# Substitutions in an antibody against ribosomal protein bL21

The target is bacterial large ribosomal subunit protein bL21.

Target sequence: MAKNISTMPQFDHYAIFKTGGKQYQALEGKTIAIEKLNAQQGEIVTFDTVLLRKVDNKVEIGQPYLQSTIKAIVVKHDKGPKIVVFKFKRRKKYRKKTGHRQLMTIIRVQSI

Starting antibody Fv, numbered sequentially along each chain: VH: EVQLVQSGPELKKPGASVKVSCKASGYTFTDYFMNWVRQAPGQGLEWMGWISTDTGRPTYADDFKGRFVFSLDTSVSTAYLQISSLKAEDTAVYYCERESYPSNWGQGTLVTVSS VL: DIQVTQSPSSLSASVGDRVTITCITSTDAMGLINWYQQKPGKVPKLLISGADTLAPGVPSRFSGSGSGTDFTLTISSLQPEDVATYYCLQIHDEGDTFGQGTKVEIK

The two are predicted to dock like this:
Amino acid sequence: MAKNISTMPQFDHYAIFKTGGKQYQALEGKTIAIEKLNAQQGEIVTFDTVLLRKVDNKVEIGQPYLQSTIKAIVVKHDKGPKIVVFKFKRRKKYRKKTGHRQLMTIIRVQSI
Amino acid sequence: EVQLVQSGPELKKPGASVKVSCKASGYTFTDYFMNWVRQAPGQGLEWMGWISTDTGRPTYADDFKGRFVFSLDTSVSTAYLQISSLKAEDTAVYYCERESYPSNWGQGTLVTVSS
Amino acid sequence: DIQVTQSPSSLSASVGDRVTITCITSTDAMGLINWYQQKPGKVPKLLISGADTLAPGVPSRFSGSGSGTDFTLTISSLQPEDVATYYCLQIHDEGDTFGQGTKVEIK
Repeated sequence: MAKNISTMPQFDHYAIFKTGGKQYQALEGKTIAIEKLNAQQGEIVTFDTVLLRKVDNKVEIGQPYLQSTIKAIVVKHDKGPKIVVFKFKRRKKYRKKTGHRQLMTIIRVQSI
Repeated sequence: EVQLVQSGPELKKPGASVKVSCKASGYTFTDYFMNWVRQAPGQGLEWMGWISTDTGRPTYADDFKGRFVFSLDTSVSTAYLQISSLKAEDTAVYYCERESYPSNWGQGTLVTVSS
Repeated sequence: DIQVTQSPSSLSASVGDRVTITCITSTDAMGLINWYQQKPGKVPKLLISGADTLAPGVPSRFSGSGSGTDFTLTISSLQPEDVATYYCLQIHDEGDTFGQGTKVEIK
């Protein structure tokens, strides 16, 4: 395979940021589900823990963080997917369903 | 108080061009995308796309790729919709809308295309 | 690609009736549904964001619910001032998509 040309699809306008101990990819206009924030729906939130930024073929890597910020709008607070916990006992297949959902905030990225 | 004030109604002939303005006030213009929404007479709302007011990058819905161009003048907090090669079916009210909670809408601009 | 279908396309009801409008999406909306009200001759107004959250100043007789691909706007007791066309909007990765609208009238 020719290594001189990347064969992987590349995003040409994105950033990587960290919030709530997790990393997320931010693309303008895209929604992301992140750890719940203390913010109102419609509020603009900013993230200053930007690890990497690619804009117009320019890549910036933080050491550990860049000076740029990411702005997003809070779209909704929600619970994540329901996690069903099973306890199995051999052939009886004993099942105890326990609903558990992680609290999340859905944001739409406004700028990177 | 957030306001979006659009330019006045336009009467055009087929083949002409039109440029609708949407002047924003009462907030930081570059914090929010500006959406454009079309409503033909007696019809529903159609999302045309948005423009990033920070970067100037537009995104167009599929039906609006081509003759429809979004642009900005950030020095006067204004978004623009330009429609070229106007057709009769472009007759509609065109709204600018700031995505927010609650959302904010311009008053609409009627563009009429008639021979 | 992404399609948003409202039902009914129109309805007529009496003052005090419970009115239900349905919004069906072609993809899992993940609760990213807004509802708008457009009174005759007026600009649209946000009623419900995120499927279930009332916008400021919206009367409590309006409510939203749903998940997955099925969403509902409910008016618990229809009032004369509720004569309008109602639109759902799905927020998704490629932008937004409106439903075709539901016209609500008083008998």

All structures and binding outcomes here are computed, and none has been tested by experiment.

## Light CDR2 and heavy CDR1 and CDR2

How would binding shift if the starting antibody, the first parent, took on light Thr53Asn?

Prediction: It would probably not shift. Asn keeps the hydrogen bond to target Gln41, and Thr's packing against that residue seems dispensable. The parent, always the best design so far, stays unchanged.

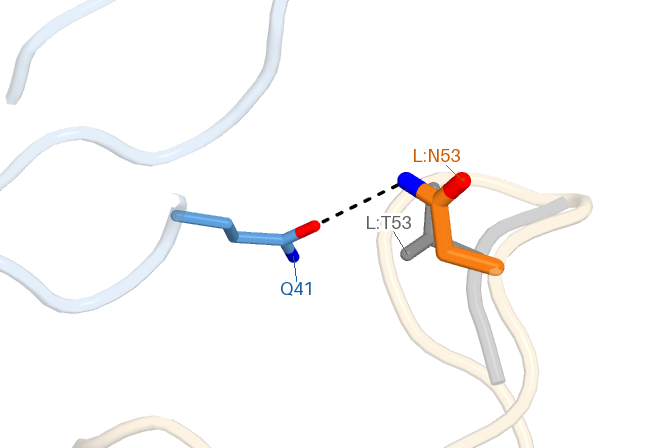
Light Thr53Asn beside target Gln41, with the old side chain gray, the new one orange and the target blue. Each close-up shows one of several predicted models, with close polar atoms joined by dashes; a bond that most other predictions lack is treated as absent in the text.

Does heavy Phe33Ala bring about stronger binding than the parent's?

Prediction: No, binding is expected to weaken. Phe33 lies against target Glu28, Gly29 and Gln110, and its backbone hydrogen-bonds to Gln110. The variant has no reliable placement, plausibly because a methyl group cannot cover the ring's surface.

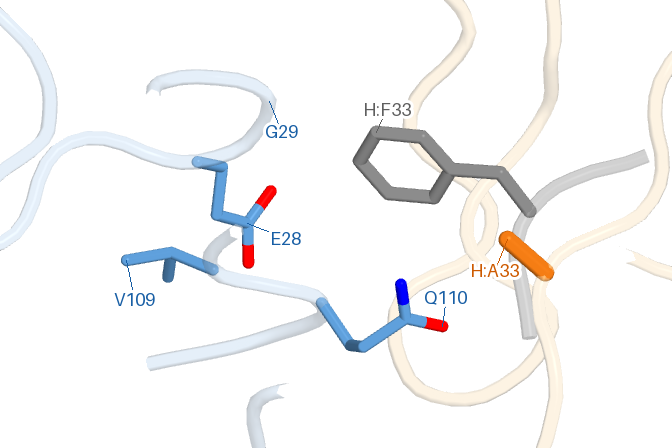
Heavy Phe33Ala with target Glu28, Gly29 and Gln110.

Compared with the parent, does heavy Arg57Tyr/light Gly50Glu improve binding?

Prediction: No, modelled binding declines. Heavy Arg57 rests against target His13, while the light Gly50 backbone hydrogen-bonds to target Lys76. The variant's binding mode is uncertain, and neither substitution can be blamed separately.

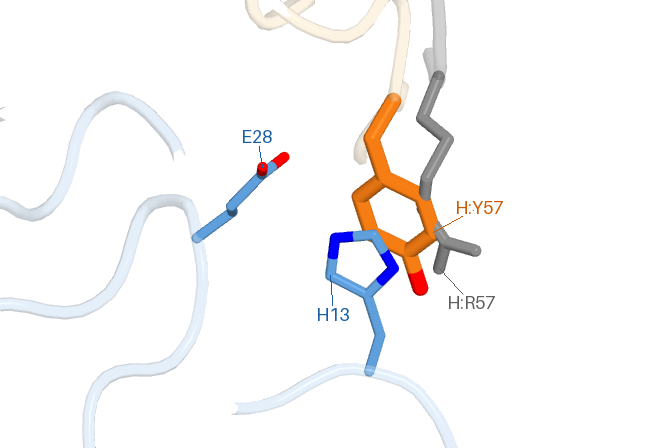
Heavy Arg57Tyr with target His13 and Glu28.

How would binding shift with heavy Asp31Asn/Ser52Gln?

Prediction: It would probably stay level. Asn31 replaces a salt bridge to target Lys71 with a hydrogen bond. Gln52 packs and hydrogen-bonds with target Glu28, which Ser only grazes. Meanwhile heavy Asp54 loses target Ser111 and heavy Thr55 loses its bond to Glu28, so gains and losses may cancel.

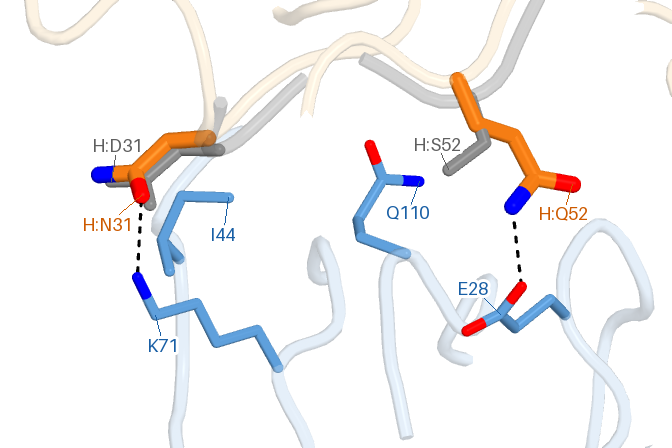
Heavy Asp31Asn/Ser52Gln with target Glu28, Ile44, Lys71 and Gln110.

Does heavy Phe33Tyr strengthen binding?

Prediction: No, computed binding weakens, and no dependable complex emerges. Tyr keeps the ring, so its added hydroxyl may fit poorly where Phe meets target Glu28, Gly29 and Gln110.

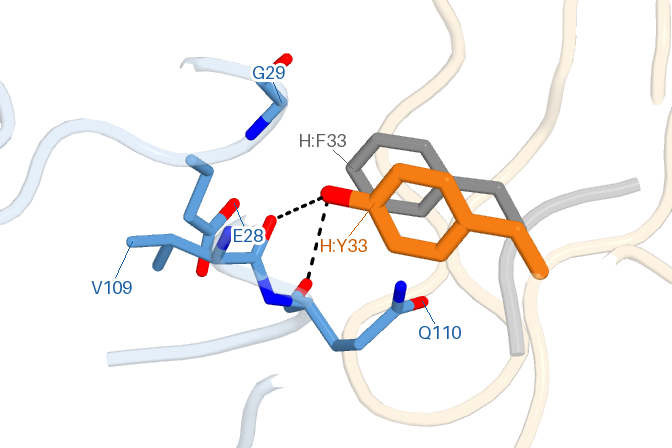
Heavy Phe33Tyr with target Glu28, Gly29 and Gln110.

Compared with the parent, does heavy Arg57Ser bind better?

Prediction: No, predicted binding declines. The variant cannot be placed with confidence, but Ser is probably too short to reproduce Arg's contact with target His13.

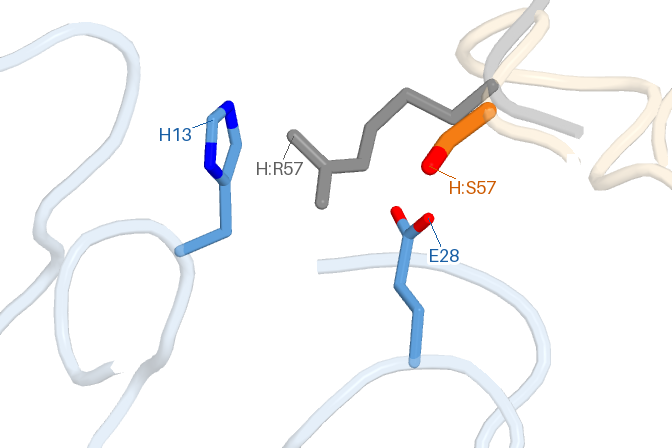
Heavy Arg57Ser with target His13 and Glu28.

## The light framework and CDR1

How would binding respond to light Ser49Asn?

Prediction: It would likely weaken. This framework Ser hydrogen-bonds to target Gln41. A bulkier amide may not suit that spacing, though the variant's structure is too uncertain to tell.

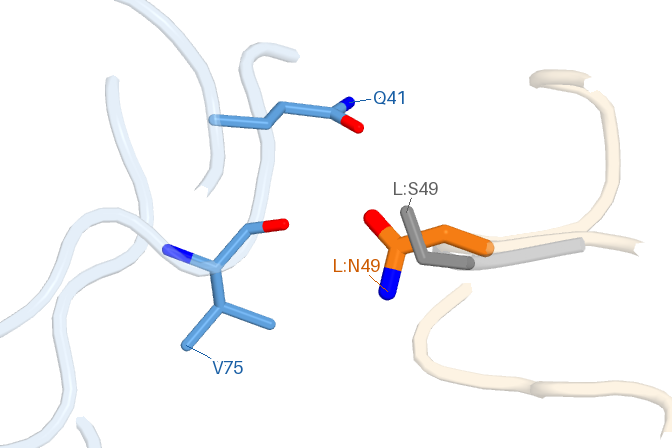
Light Ser49Asn with target Gln41 and Val75.

Does light Gly31Trp give stronger binding?

Prediction: No, weaker binding is expected. The Gly31 backbone hydrogen-bonds to target Lys76. With Trp there is no convincing bound arrangement, perhaps because the large ring crowds this close approach.

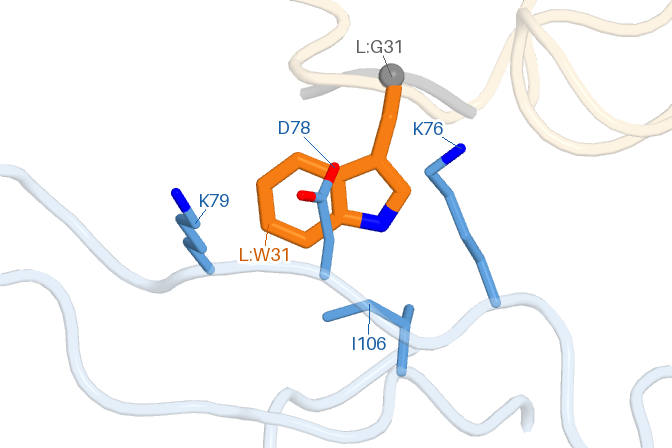
Light Gly31Trp with target Lys76, Asp78, Lys79 and Ile106.

Is light Gly31Ala an improvement on the parent?

Prediction: No, modelled binding is on a par. Ala loses the backbone bond and only brushes target Lys76 and Asp78, while heavy Tyr101 loses contact with target Gly42. That bond appears dispensable, which points to bulk as the difficulty with Trp.

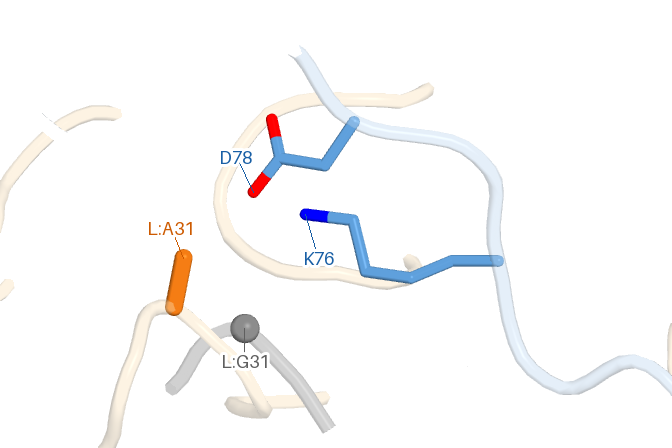
Light Gly31Ala with target Lys76 and Asp78.

## Heavy CDR1

How would binding shift with heavy Tyr32Phe?

Prediction: It would likely weaken. Tyr32 sits against target Ile44 and Ile73, and removing its hydroxyl leaves no trustworthy complex. The contacts do not explain this, since Phe could in principle pack similarly.

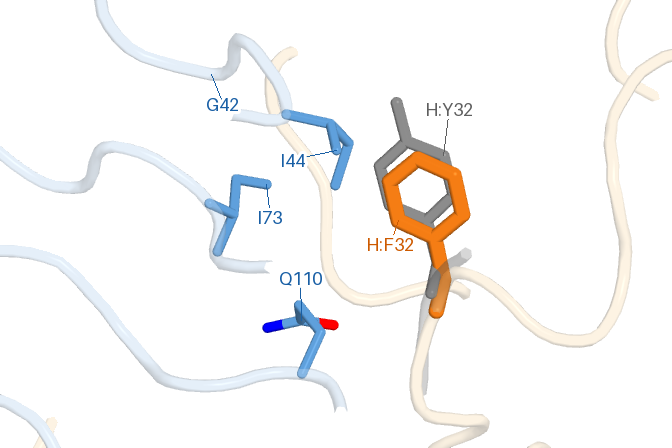
Heavy Tyr32Phe with target Gly42, Ile44, Ile73 and Gln110.

Does heavy Asp31Glu bring about stronger binding?

Prediction: No, computed binding weakens. Asp31 forms a salt bridge with target Lys71. Glu preserves the charge, yet the variant's placement is unreliable, suggesting that the extra length fits badly.

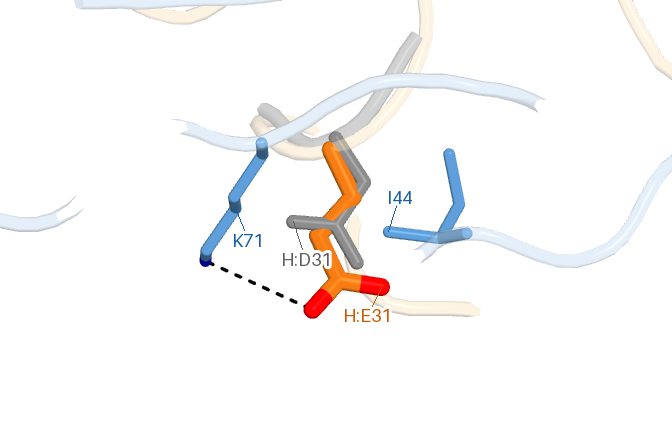
Heavy Asp31Glu with target Ile44 and Lys71.

Compared with the parent, does heavy Asp31Asn alone improve binding?

Prediction: Yes, predicted binding improves, and this variant becomes the parent. The salt bridge to target Lys71 becomes a hydrogen bond, and light Asp93 gains a bond to the backbone of target Thr31. A short polar side chain seems to matter more here than charge. By inference, heavy Ser52Gln offsets this benefit in the earlier pair.

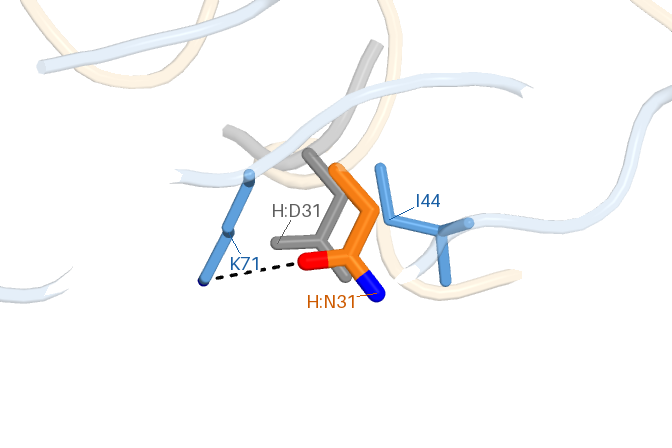
Heavy Asp31Asn with target Ile44 and Lys71.

## The CDR3 loops and neighbouring heavy loops

How would binding shift if the parent took on light Glu94Ala?

Prediction: It would probably not shift. Neither residue at this CDR3 position touches the target consistently, and the substitution is not kept.

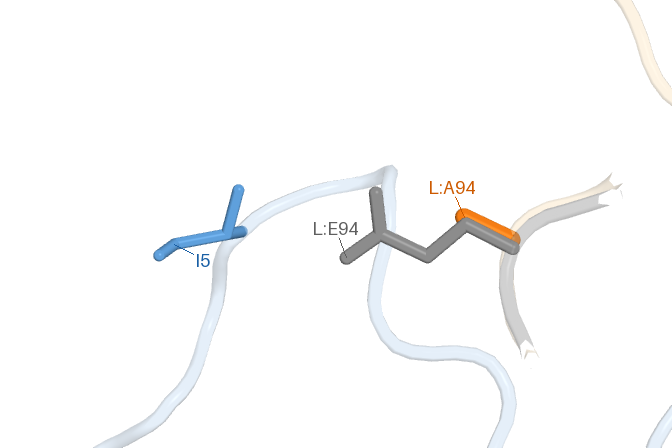
Light Glu94Ala with target Ile5.

Does heavy Asp54Leu/Pro102Phe bind more strongly than the parent?

Prediction: Yes, much stronger binding is predicted, and both substitutions carry forward. In CDR3, Pro102 makes no lasting contact, whereas Phe lies against target Gln41, Gly42 and Ile73. In CDR2, Leu54 meets target Gln110, whereas Asp meets Ser111.

The antibody also repositions. The heavy Asn31 backbone bonds to target Gln110, heavy Phe33 reaches target Arg108, and heavy Tyr101 trades target Gln41 for Thr31. Light Leu32 leaves target Val75 and Lys76. Added nonpolar packing plausibly drives the gain, but this variant cannot divide the credit.

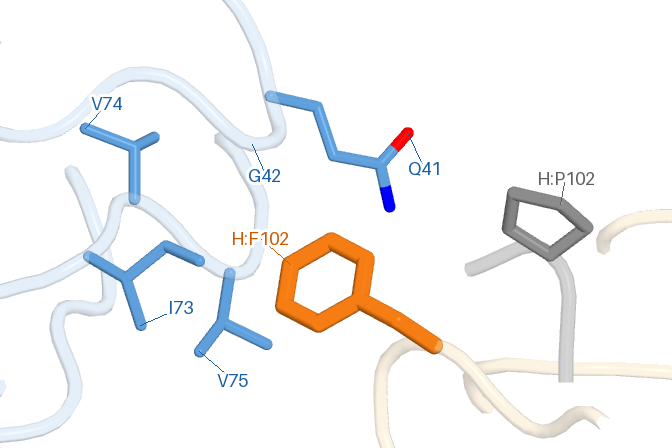
Heavy Pro102Phe with target Gln41, Gly42 and Ile73, the old binder laid onto the new pose.

Compared with this parent, does heavy Ser52Asn improve binding?

Prediction: Yes, modelled binding improves, making this the new parent. Ser scarcely reaches target Glu28 and Gln110, but Asn hydrogen-bonds to Glu28 and the Gln110 backbone. The heavy Thr30 backbone also gains a bond to Gln110. Asn may fit better than the longer Gln, although Gln is tested only in a different background.

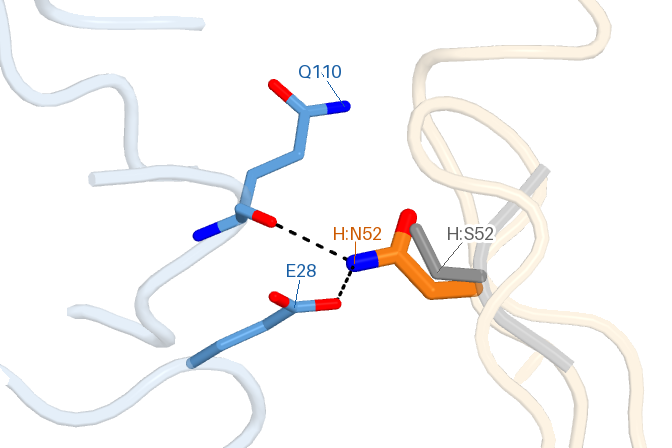
Heavy Ser52Asn with target Glu28 and Gln110.

How would binding shift with heavy Phe102His?

Prediction: It would likely weaken sharply. His merely skims target Gln41, giving up Phe's packing there and on Gly42 and Ile73. Heavy Leu54 and Tyr101 also lose contacts, and gains at heavy Trp50, light Leu32 and light Gly50 do not compensate. This patch appears to prefer the larger, less polar ring.

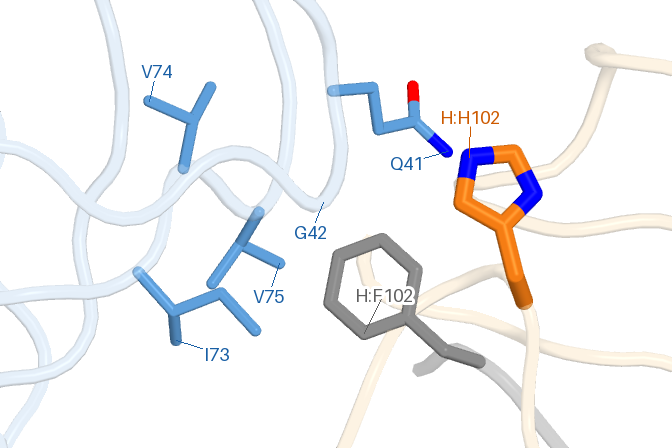
Heavy Phe102His with target Gln41, Gly42 and Ile73.

Does heavy Asn31Tyr/Glu99Tyr bring about stronger binding?

Prediction: No, far weaker binding is expected. In this parent, Asn31 touches target Ile44 and its backbone bonds to target Arg108, which also forms a salt bridge with heavy Glu99. The variant has no credible placement. Crowding or the loss of the charge pair could be responsible, and the two substitutions are not tested apart.

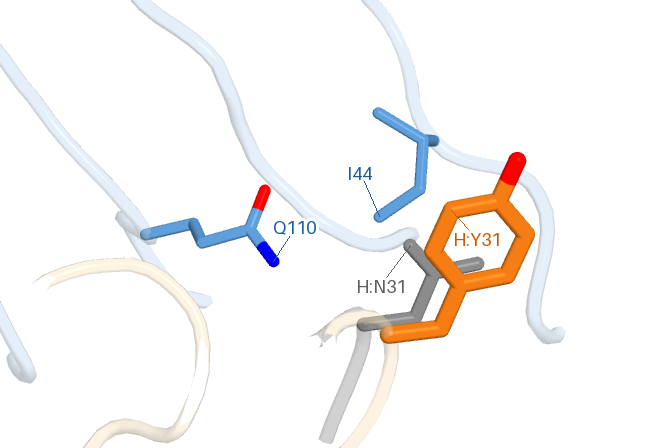
Heavy Asn31Tyr with target Ile44 and Gln110, the variant laid onto the parent's pose.

Compared with the parent, does heavy Asn52Ser/Phe102Gly bind better?

Prediction: No, computed binding declines steeply. Ser52 gives up the hydrogen bonds to target Glu28 and Gln110, and Gly102 offers nothing in place of the ring's packing. As the antibody shifts, heavy Thr30 and Leu54 lose target Gln110, heavy Phe33 moves from target Arg108 back to Gln110, and heavy Trp50 meets target Gly29. Given the single substitutions at these positions, both changes probably contribute.

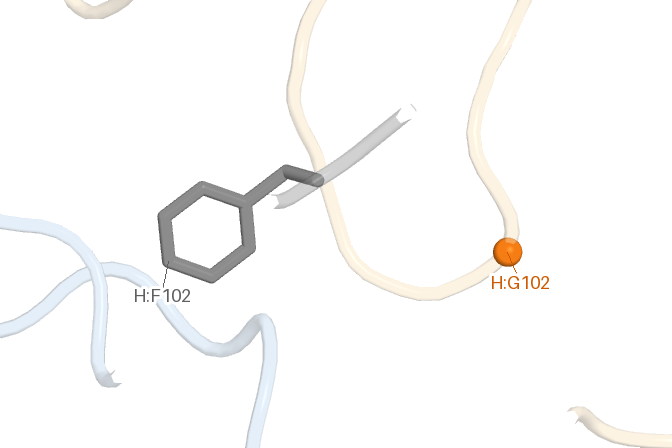
Heavy Phe102Gly, the old binder laid onto the new pose, with no target residue close enough to draw.

## The whole interface

The best design carries heavy Asp31Asn/Ser52Asn/Asp54Leu/Pro102Phe with an unchanged light chain. Its interface is modelled with confidence, and it is predicted to bind far better than the starting antibody.

Final sequence: VH: EVQLVQSGPELKKPGASVKVSCKASGYTFTNYFMNWVRQAPGQGLEWMGWINTLTGRPTYADDFKGRFVFSLDTSVSTAYLQISSLKAEDTAVYYCERESYFSNWGQGTLVTVSS VL: DIQVTQSPSSLSASVGDRVTITCITSTDAMGLINWYQQKPGKVPKLLISGADTLAPGVPSRFSGSGSGTDFTLTISSLQPEDVATYYCLQIHDEGDTFGQGTKVEIK

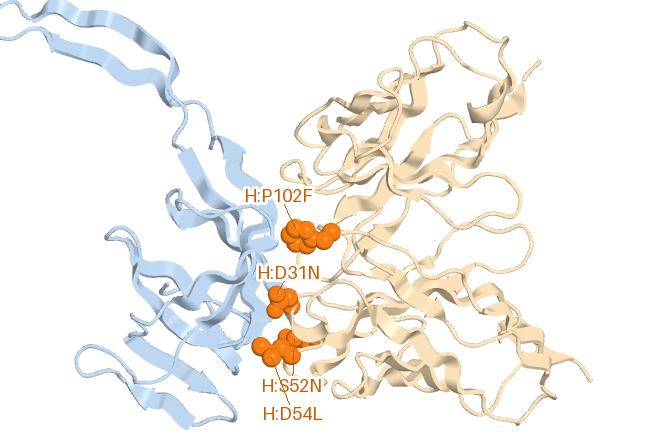
The final complex, with the target pale blue, the binder pale orange and side chains that differ from the start as orange spheres.

The predictions favor an interface carried mainly by the heavy chain. For packing, they favor a nonpolar ring at heavy 102 against target Gln41, Gly42 and Ile73, Tyr at heavy 32 against Ile73, and Phe at heavy 33 against target Gly29 and Arg108. Heavy Leu54 covers target Gln110, and heavy Tyr101 covers target Thr31, Val75 and Arg108, though neither is tested alone.

For polar contacts, they favor short, neutral amides: Asn at heavy 31 beside target Ile44, and Asn at heavy 52 linking target Glu28 and the Gln110 backbone. The best design also keeps heavy Thr55 and Arg57 against target Glu28, heavy Glu99 paired with target Arg108, and light Asp93 against target Lys30.

The predictions disfavor His and probably Gly at heavy 102, Ala at heavy 33, Ser at heavy 57, Trp at light 31 and Asn at light 49. Chemical similarity is no guarantee either: heavy Phe33Tyr, Tyr32Phe and Asp31Glu each weaken predicted binding in the starting antibody.